# Editing a minibinder against an Arcanobacterium DUF3052 family protein

Target sequence: MSGESTGIKAEFKQGYIVQEFGYDDDIDFQFRDSIQEITGENLEDEDYRGIADVVLAWWRSDDGDVEDLADYLMDGAASLESGSGSIFLVVPDRESPYQVAAADIDEAAKLAGQSVTTTFSLHSGWTAFHITARGF

Starting binder: SKEIIEDTFGLLIGGKYTLTVDFRIEREGNEVTVTADMTVDVPEEELTEEEREELEEKIEEAKKEMEKIAEAFFPGLPIEIIIEEVRFQ

This is the structural model for those sequences.
């Protein structure tokens, strides 16, 4: 009913520090609130300079091109410990005029030295792309 | 009583096609069964050899992801994964 996917919530745990990028009035607030309920912590904003466990990043097709998205993913990864953190890149679904093609997300992740693993529909007009550092 | 959870996730193939996994987790007694239908959003003949190999890898990744989700709901119980269909569109 709500746009929640039970699988994506398994990636968040009590006490996690989640840094958020791209917050605006169009996001999935129910999903955002559910993450804060799971972690028991408020999300950190883009100015956070500590260590985060997970990054939650909202992106729309008019926020930039593939190279801009790659820069965004690299900025998101800056707070994550090398080789162990996750980025959830959340983009509008295919029905939106602001949708982001999966091929562009995959290319941007590769440019950023990262990998797309899974996707999760939030059932709210948004899809989350689970992105991790490439295991070398 | 019997518990049922249904959900969906996707995996990318070649960075452009999506393997969509629709699955159902059922617990009955001490057994957990996950049944899944999978759909690739391209006709099979349009996949390259490399993409077909990647698809096989992604099916195995999907099984692991479903196990992870089922374990989160029903910790410590044996889990059986059944792939009912892999469809190409």
């Amino acid at each position: 009913m709500s746009g929640e996917s039970t699988g994506i919530k398994a990636e968040f745990k009590q006490g996690y520090i989640v840094q958020e990028f791209g917050y605006d009035d169009d996001i999935d607030f129910q999903f955002r609130d559910s993450i804060q309920e799971i972690t028991g912590e408020n999300l950190e904003d883009e100015d956070y300079r500590g260590i985060a466990d997970v990054v939650l990043a909202w992106w729309r097709s008019d926020d930039g091109d593939v190279e801009d998205l790659a820069d965004y993913l690299m900025d998101g990864a800056a707070s994550l410990e090398s080789g162990s953190g996750s980025i959830f890149l959340v983009v509008p679904d295919r029905e939106s005029p602001y949708q982001v093609a999966a091929a562009d997300i995959d290319e941007a992740a590769k440019l950023a030295g990262q990998s797309v693993t899974t996707t999760f529909s939030l059932h709210s007009g948004w899809t989350a792309f689970h992105i991790t550092a490439r295991g070398f | 009583s019997k518990e049922i959870i249904e959900d969906t996730f996707g995996l990318l193939i070649g960075g452009k096609y999506t393997l969509t996994v629709d699955f159902r987790i059922e617990r009955e007694g001490n057994e957990v069964t996950v049944t899944a239908d999978m759909t690739v959003d391209v006709p099979e003949e349009e996949l390259t050899e490399e993409e077909r190999e990647e698809l096989e890898e992604k099916i195995e990744e999907a099984k692991k992801e479903m196990e992870k989700i089922a374990e989160a709901f029903f910790p410590g119980l044996p889990i059986e994964i059944i792939i009912e269909e892999v469809r190409f569109q």

All structures and outcomes here come from computational prediction, not from measurement.

## 1. L12A+G15P+I69A

All told, this mutant was predicted to bind more weakly than its parent, the starting design, which was kept. Binder Leu12, on the first strand, had packed against target Ala102, Asp106 and Val116. The binder's loop residue Gly15 had grazed the same area, and its helical Ile69 had rested on target Gly7. The mutant could not be placed reliably. Two shortened side chains and a stiffened loop were all plausible causes.

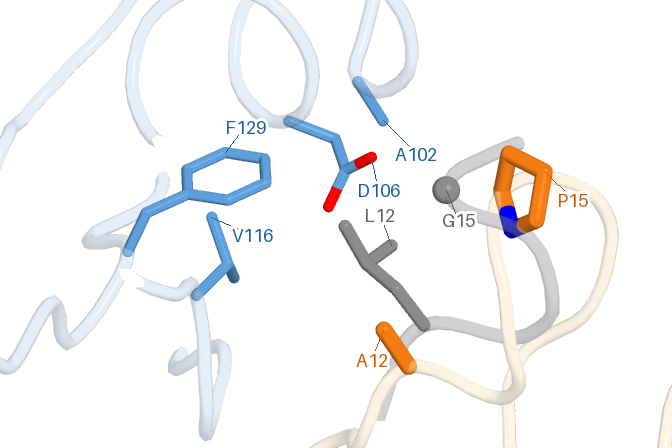
L12A and G15P near target Ala102, Asp106, Val116 and Phe129, with old side chains gray, new ones orange and target residues blue. Here and below, any dashes link polar atoms that lie close in one sampled model; the text follows the consensus of the predictions, so the two can differ.

## 2. F9Y+F73R

By the model's reckoning, this mutant bound about as well as the parent, which stayed. On the binder's first strand, Tyr9 packed against target Phe120 as phenylalanine had. On its helix, Arg73 gave up the packing on target Thr6 and only brushed Met1. Hydrogen bonds to target Ser5 and Thr119 were also lost, with little apparent cost.

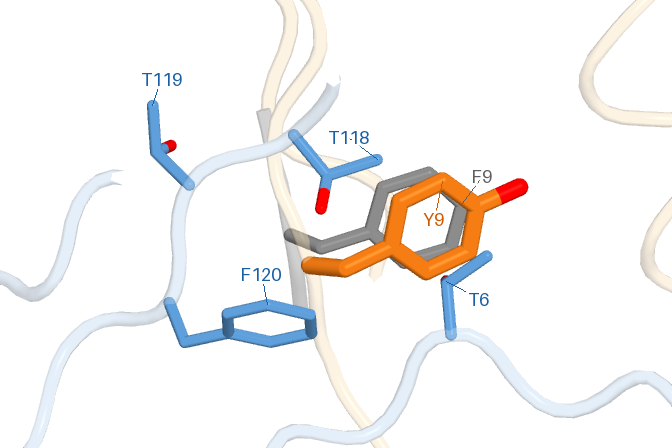
F9Y with target Thr118, Thr119 and Phe120.

## 3. K68R

With K68R, predicted binding held roughly steady, and the edit was dropped. Lys68, on the binder's helix, had formed a salt bridge with target Glu11. Arginine kept both the positive charge and the bridge, which probably explained the tie.

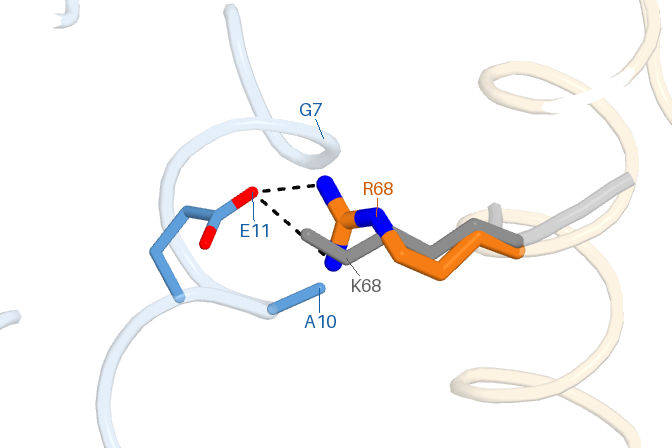
K68R beside target Ala10 and Glu11.

## 4. L12I

Had L12I been adopted, the target would be expected to be held about equally tightly, so leucine stayed. Binder Ile12 still packed on target Val116 but exchanged Ala102 and Asp106 for Phe129. The site seemed to accept either shape of a medium-sized hydrophobic side chain.

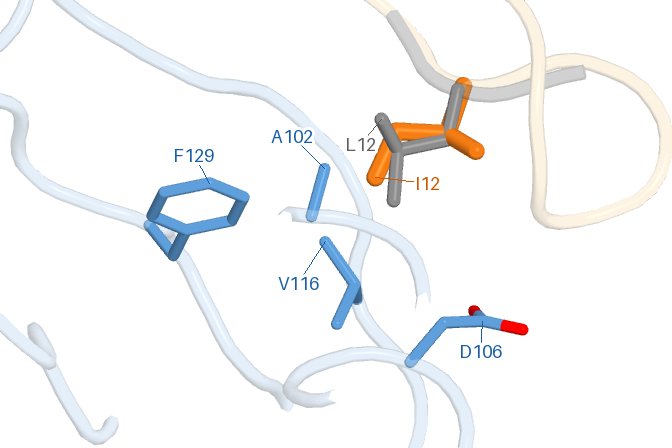
L12I among target Ala102, Asp106, Val116 and Phe129.

## 5. E61F

E61F, within the binder's helix, favored binding in the prediction, and this mutant became the parent. Glu61 had made no lasting contact, whereas Phe61 packed on Thr118 in a target strand. Threonine offers a methyl group as well as a hydroxyl, so the ring probably gained by covering nonpolar surface.

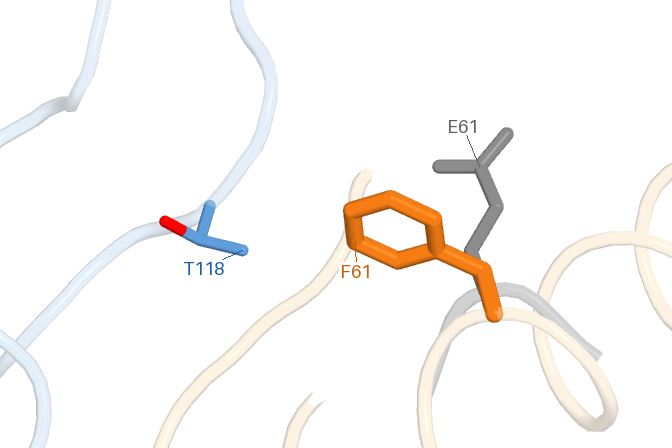
E61F beside target Thr118.

## 6. D7Y+T8L+K16L

The computed verdict on this mutant was a probable large impairment, and it was discarded. Asp7, on the binder's first strand, had hydrogen-bonded to target Ser5 and Thr6. Binder Thr8 had lightly touched target Phe120 and His123, and binder Lys16 had grazed target Ala103. No dependable pose emerged. Putting a bulky ring in place of a small hydrogen-bond acceptor was a likely cause, though it was not isolated.

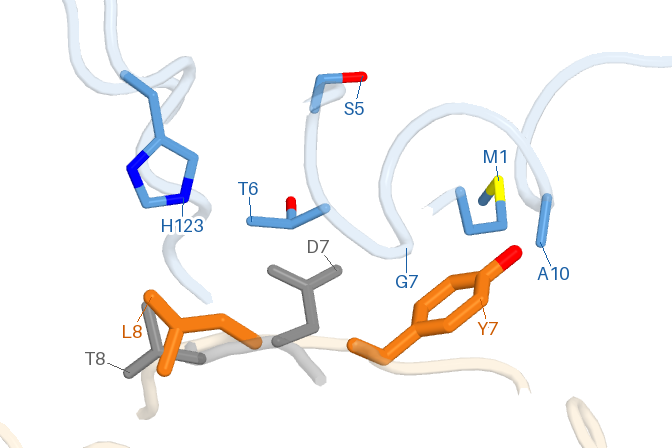
D7Y and T8L near target Ser5, Thr6 and His123.

## 7. D7Q+F9Y

All told, the D7Q+F9Y mutant was predicted to bind far more weakly, and the parent stood. Its placement was too uncertain to show what became of the binder's hydrogen bonds to target Ser5 and Thr6 or its packing on Phe120. Because Tyr9 had been tolerated in mutant 2, suspicion fell on Gln7, which is uncharged and longer than aspartate.

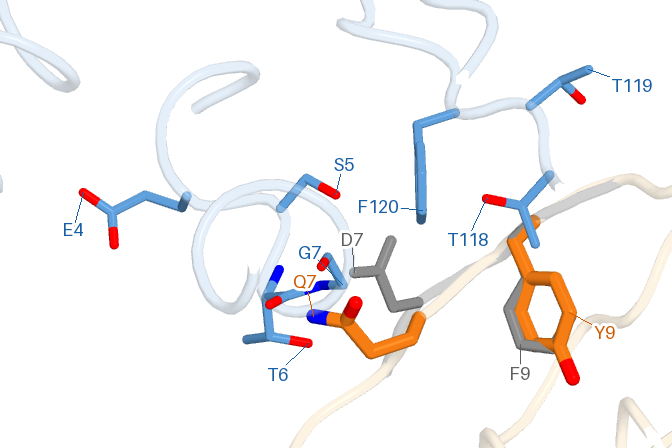
D7Q and F9Y, laid onto the earlier design's pose, near target Ser5, Thr6 and Phe120.

## 8. I5S+F61Y

By the model's reckoning, this mutant was about as good a binder as the parent, and it was not kept. Position 5, on the binder's first strand, touched target Thr6 only lightly as either isoleucine or serine. Binder Tyr61 skimmed target Thr117 and Thr118, where phenylalanine had packed on Thr118. Close packing there was apparently not essential.

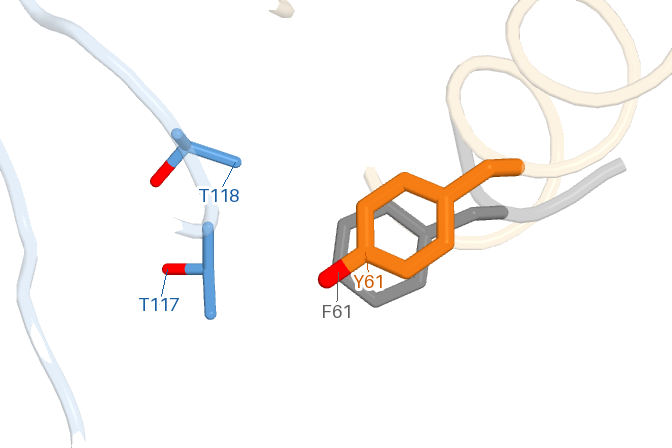
F61Y near target Thr117 and Thr118.

## 9. D7H+L11N+K68Q

With these edits, predicted binding weakened sharply, and none was retained. They replaced the binder's hydrogen-bonding Asp7, the Leu11 that packed on target Thr118, and the Lys68 that paired with target Glu11. Polar, nonpolar and ionic contacts were thus all put at risk together. Without a trustworthy pose, the loss could not be apportioned.

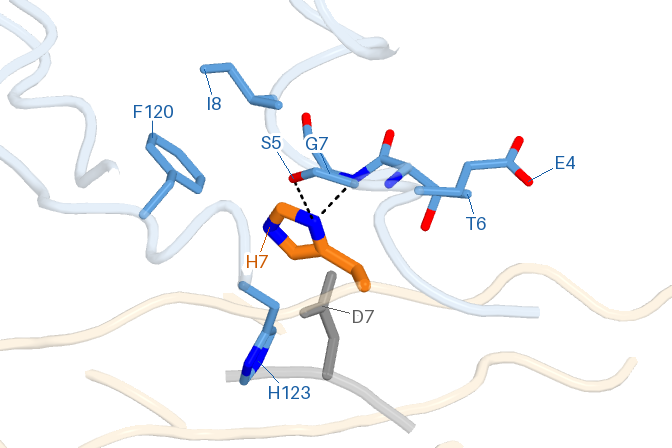
D7H near target Ser5, Thr6, Gly7 and His123.

## 10. F9V+F61S

With F9V+F61S adopted, the target was expected to be held more tightly, so this became the parent. Binder Val9 packed on target Thr118 as well as Phe120. Binder Ser61 lost the ring's contact with Thr118, but binder Glu65 now packed there. Valine suits β-strands, and the new packing may have outweighed the loss, but neither edit was tested alone.

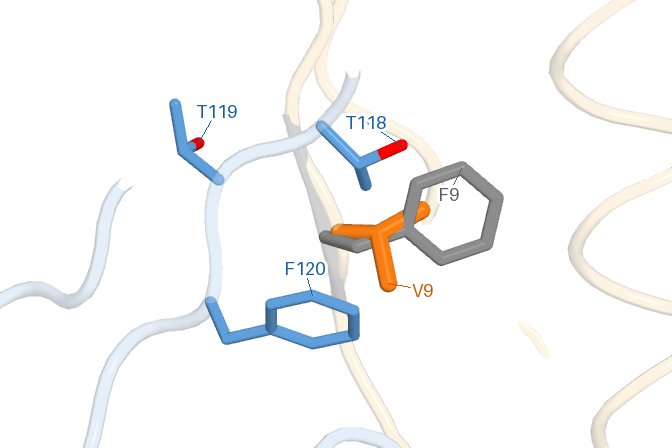
F9V against target Thr118, Thr119 and Phe120.

## 11. M66L

M66L, within the binder's helix, was computed to favor binding and was carried forward. Neither methionine nor leucine made steady contact with the target. Elsewhere, binder Ile5 settled against target Thr6, and binder Asp7 gained a hydrogen bond to target His123. The effect was presumably indirect, perhaps through the seating of the helix against the binder's strands.

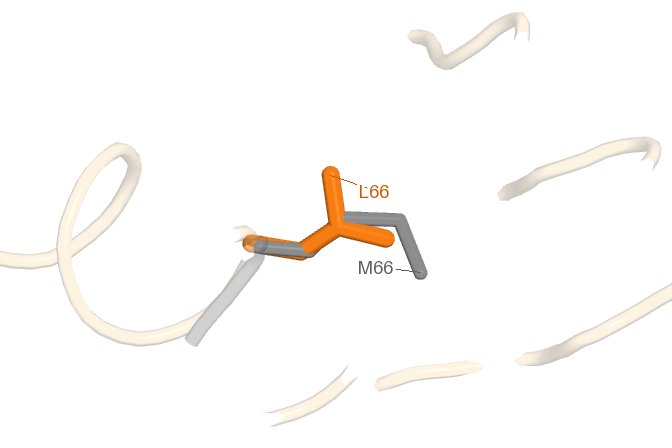
M66L, with no target residue close enough to draw.

## 12. D22N+E54D+S61F

The prediction for this mutant was a probable improvement, and it became the parent. Position 22 on the binder's second strand and position 54 on its helix made no stable target contact before or after. Binder Phe61, unlike serine, packed on target Thr117, Thr118 and Phe136. Together with mutant 5, this made the ring the likeliest contributor, although the other edits may have helped.

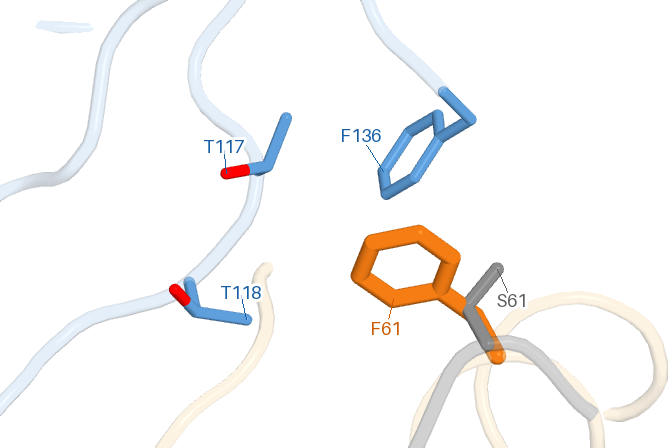
S61F against target Thr117, Thr118 and Phe136.

## 13. I69V

All told, the I69V mutant bound far more weakly in the model and was set aside. Binder Ile69 had packed on target Gly7, and valine, just one carbon smaller, lost that contact. The binder's helix also lost packing on target Ala10, Thr117 and Thr118, despite a new salt bridge between binder Asp41 and target Arg94. Glycine has no side chain to meet its partner halfway, so isoleucine's reach may have been needed to seat the helix.

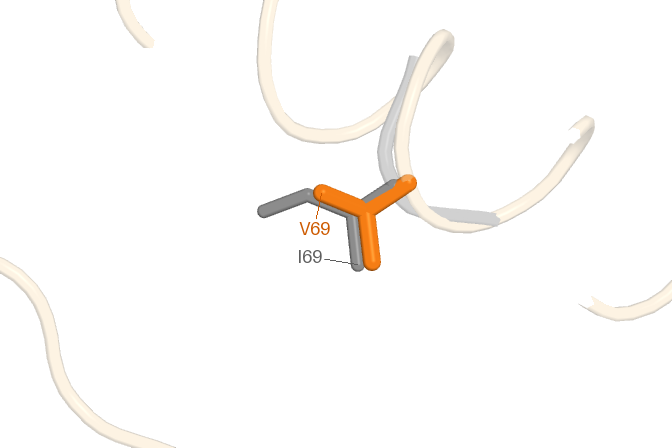
I69V, with the old binder laid onto the new pose and no target residue close enough to draw.

## 14. I5W+D7N+E65N

By the model's reckoning, this mutant was a far weaker binder than the parent, which remained. Binder Ile5 had packed on target Thr6, and binder Asp7 had hydrogen-bonded to target His123 and the backbone of Thr6 and Gly7. Binder Glu65 had packed on target Thr118 while lying near the like-charged Glu11. Any relief of that repulsion was evidently insufficient. Tryptophan might have crowded the site, but no credible pose was available to check.

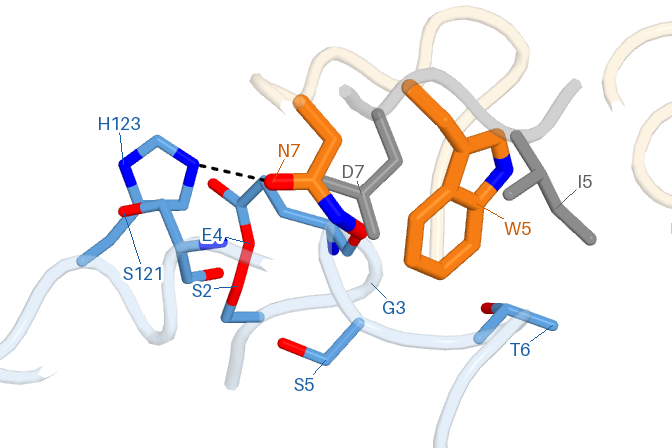
I5W and D7N near target Ser5, Thr6 and His123.

## 15. V9M+G10Y+F73H

With these edits, modelled binding held about steady, and the parent was unchanged. Binder Met9 kept the packing on target Thr118 and Phe120, and binder His73 kept that on target Thr6. Binder Tyr10 preserved the backbone-to-backbone hydrogen bond with target Thr119 and added packing there. Such strand pairing uses main-chain atoms, so it can survive a large side-chain change. Gains and losses elsewhere seemed to cancel.

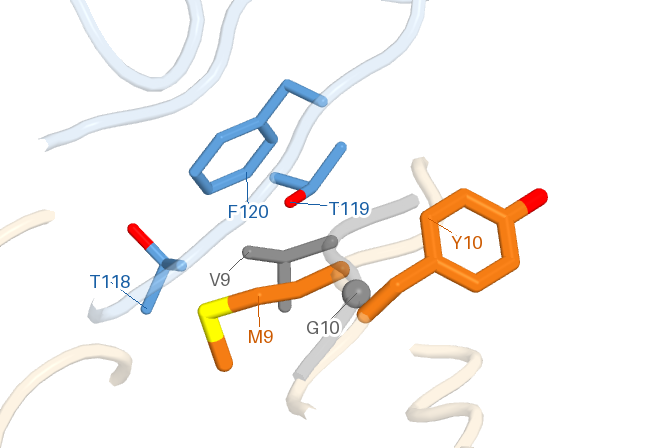
V9M and G10Y along target Thr118, Thr119 and Phe120.

## 16. L12A+K68Y

Had L12A+K68Y been adopted, the predicted hold on the target would have been far weaker, so it was rejected. Binder Ala12 lost leucine's packing on target Ala102, Asp106 and Val116. Binder Tyr68 lay against target Glu11 but could not form a salt bridge. The conservative edits in mutants 3 and 4 had been tolerated, suggesting that hydrophobic bulk, charge or both mattered here.

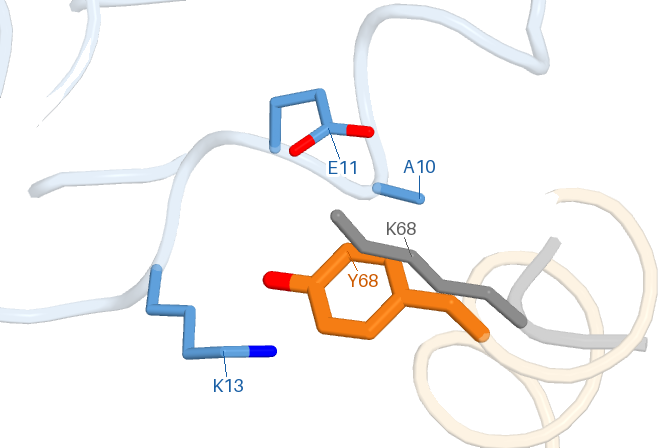
K68Y near target Ala10, Glu11 and Lys13.

## 17. D7N+V9F+F23Y+F73L

These edits together favored binding in the prediction, and the mutant became the parent. Binder Asn7 hydrogen-bonded to target Thr6 but no longer to His123, and binder Phe9 packed on target Phe120 without Thr118. Binder Tyr23, on the second strand, newly grazed target Thr6 and Gly7, while binder Leu73 packed on Ser5 as well as Thr6. Binder Leu12 gained target Phe129, and the like-charge approach of binder Glu65 to target Glu11 disappeared.

No edit could claim the gain alone. Still, Asn7 was evidently acceptable here, so the result for mutant 14 probably depended on its accompanying edits.

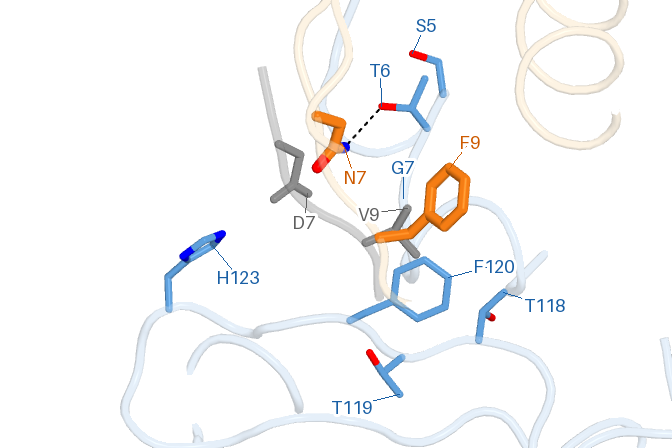
D7N and V9F near target Ser5, Thr6, Thr118 and Phe120.

## 18. L73D

The computed verdict on L73D was a probable severe impairment, and leucine stayed. Binder Asp73 lost the packing on target Ser5 and Thr6, and binder Asn7 lost its hydrogen bond to Thr6. Arginine and histidine had been tolerated here in other combinations, so polarity alone was an unlikely explanation. Aspartate's short reach and negative charge, near target Glu4, fitted better.

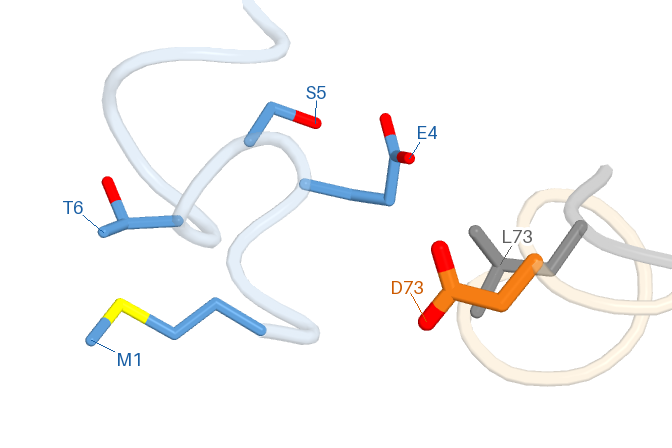
L73D near target Glu4, Ser5 and Thr6.

## 19. N7D+F61E+L73F

All told, this mutant was predicted to bind far more weakly, and the parent was kept. All three edits restored starting residues. Binder Asp7 hydrogen-bonded to target His123 and the Thr6 backbone, but binder Glu61 lost the ring's packing on target Phe136, and binder Phe73 packed on Thr6 without Ser5. Binder Glu65 again approached the like-charged target Glu11, and a regained salt bridge from binder Lys68 did not compensate. Mutant 5 made Glu61 a reasonable suspect, though not a proven one.

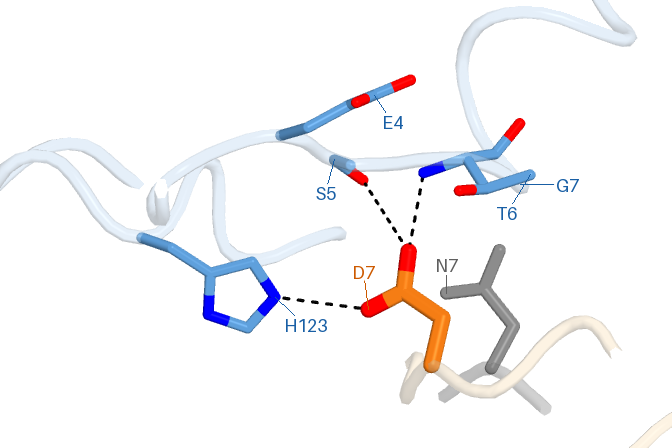
N7D near target Ser5, Thr6, Gly7 and His123.

## What the predictions favored

Mutant 17 was the best design overall, with a confidently modelled interface and far stronger predicted binding than the start. It differed from the start by D7N+D22N+F23Y+E54D+E61F+M66L+F73L.

Final binder: SKEIIENTFGLLIGGKYTLTVNYRIEREGNEVTVTADMTVDVPEEELTEEEREDLEEKIEFAKKELEKIAEALFPGLPIEIIIEEVRFQ

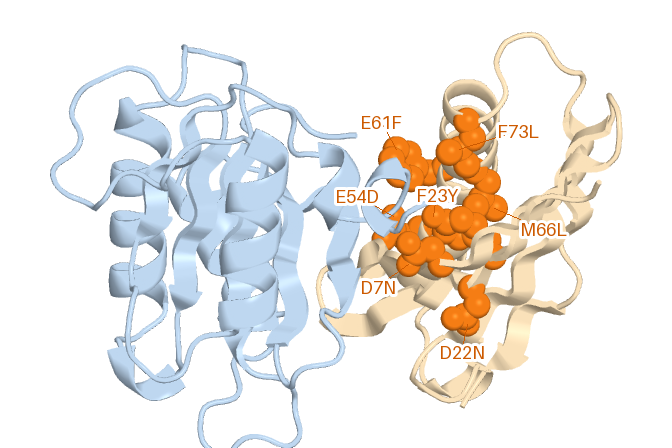
The final complex, with the target pale blue, the binder pale orange and side chains that differ from the start as orange spheres.

The predictions favored a binder strand paired with the target's, backbone to backbone, between binder position 10 and target Thr119. Nonpolar binder side chains flanked that bond: Phe9 on target Phe120, Leu11 on Thr118, and Leu12 on Val116 and Phe129. Position 9 accepted several shapes, and position 12 accepted isoleucine.

Around target Ser5 and Thr6, they favored a compact hydrogen-bonding residue, asparagine or aspartate, at binder position 7, with packing from Ile5 and Leu73. Along the binder's helix, they favored Phe61 against target Phe136, Leu66 away from the interface, and Ile69 left intact. Binder Lys16 and Lys58 added packing on target Ala103 and Phe136, whereas the salt bridge to target Glu11 was absent from the best design.

The clearest binder edits to avoid were valine at 69 and aspartate at 73, each predicted to be very costly alone. Larger residues at 7, alanine at 12 and a return to glutamate at 61 also accompanied predicted losses, though only in combination with other edits.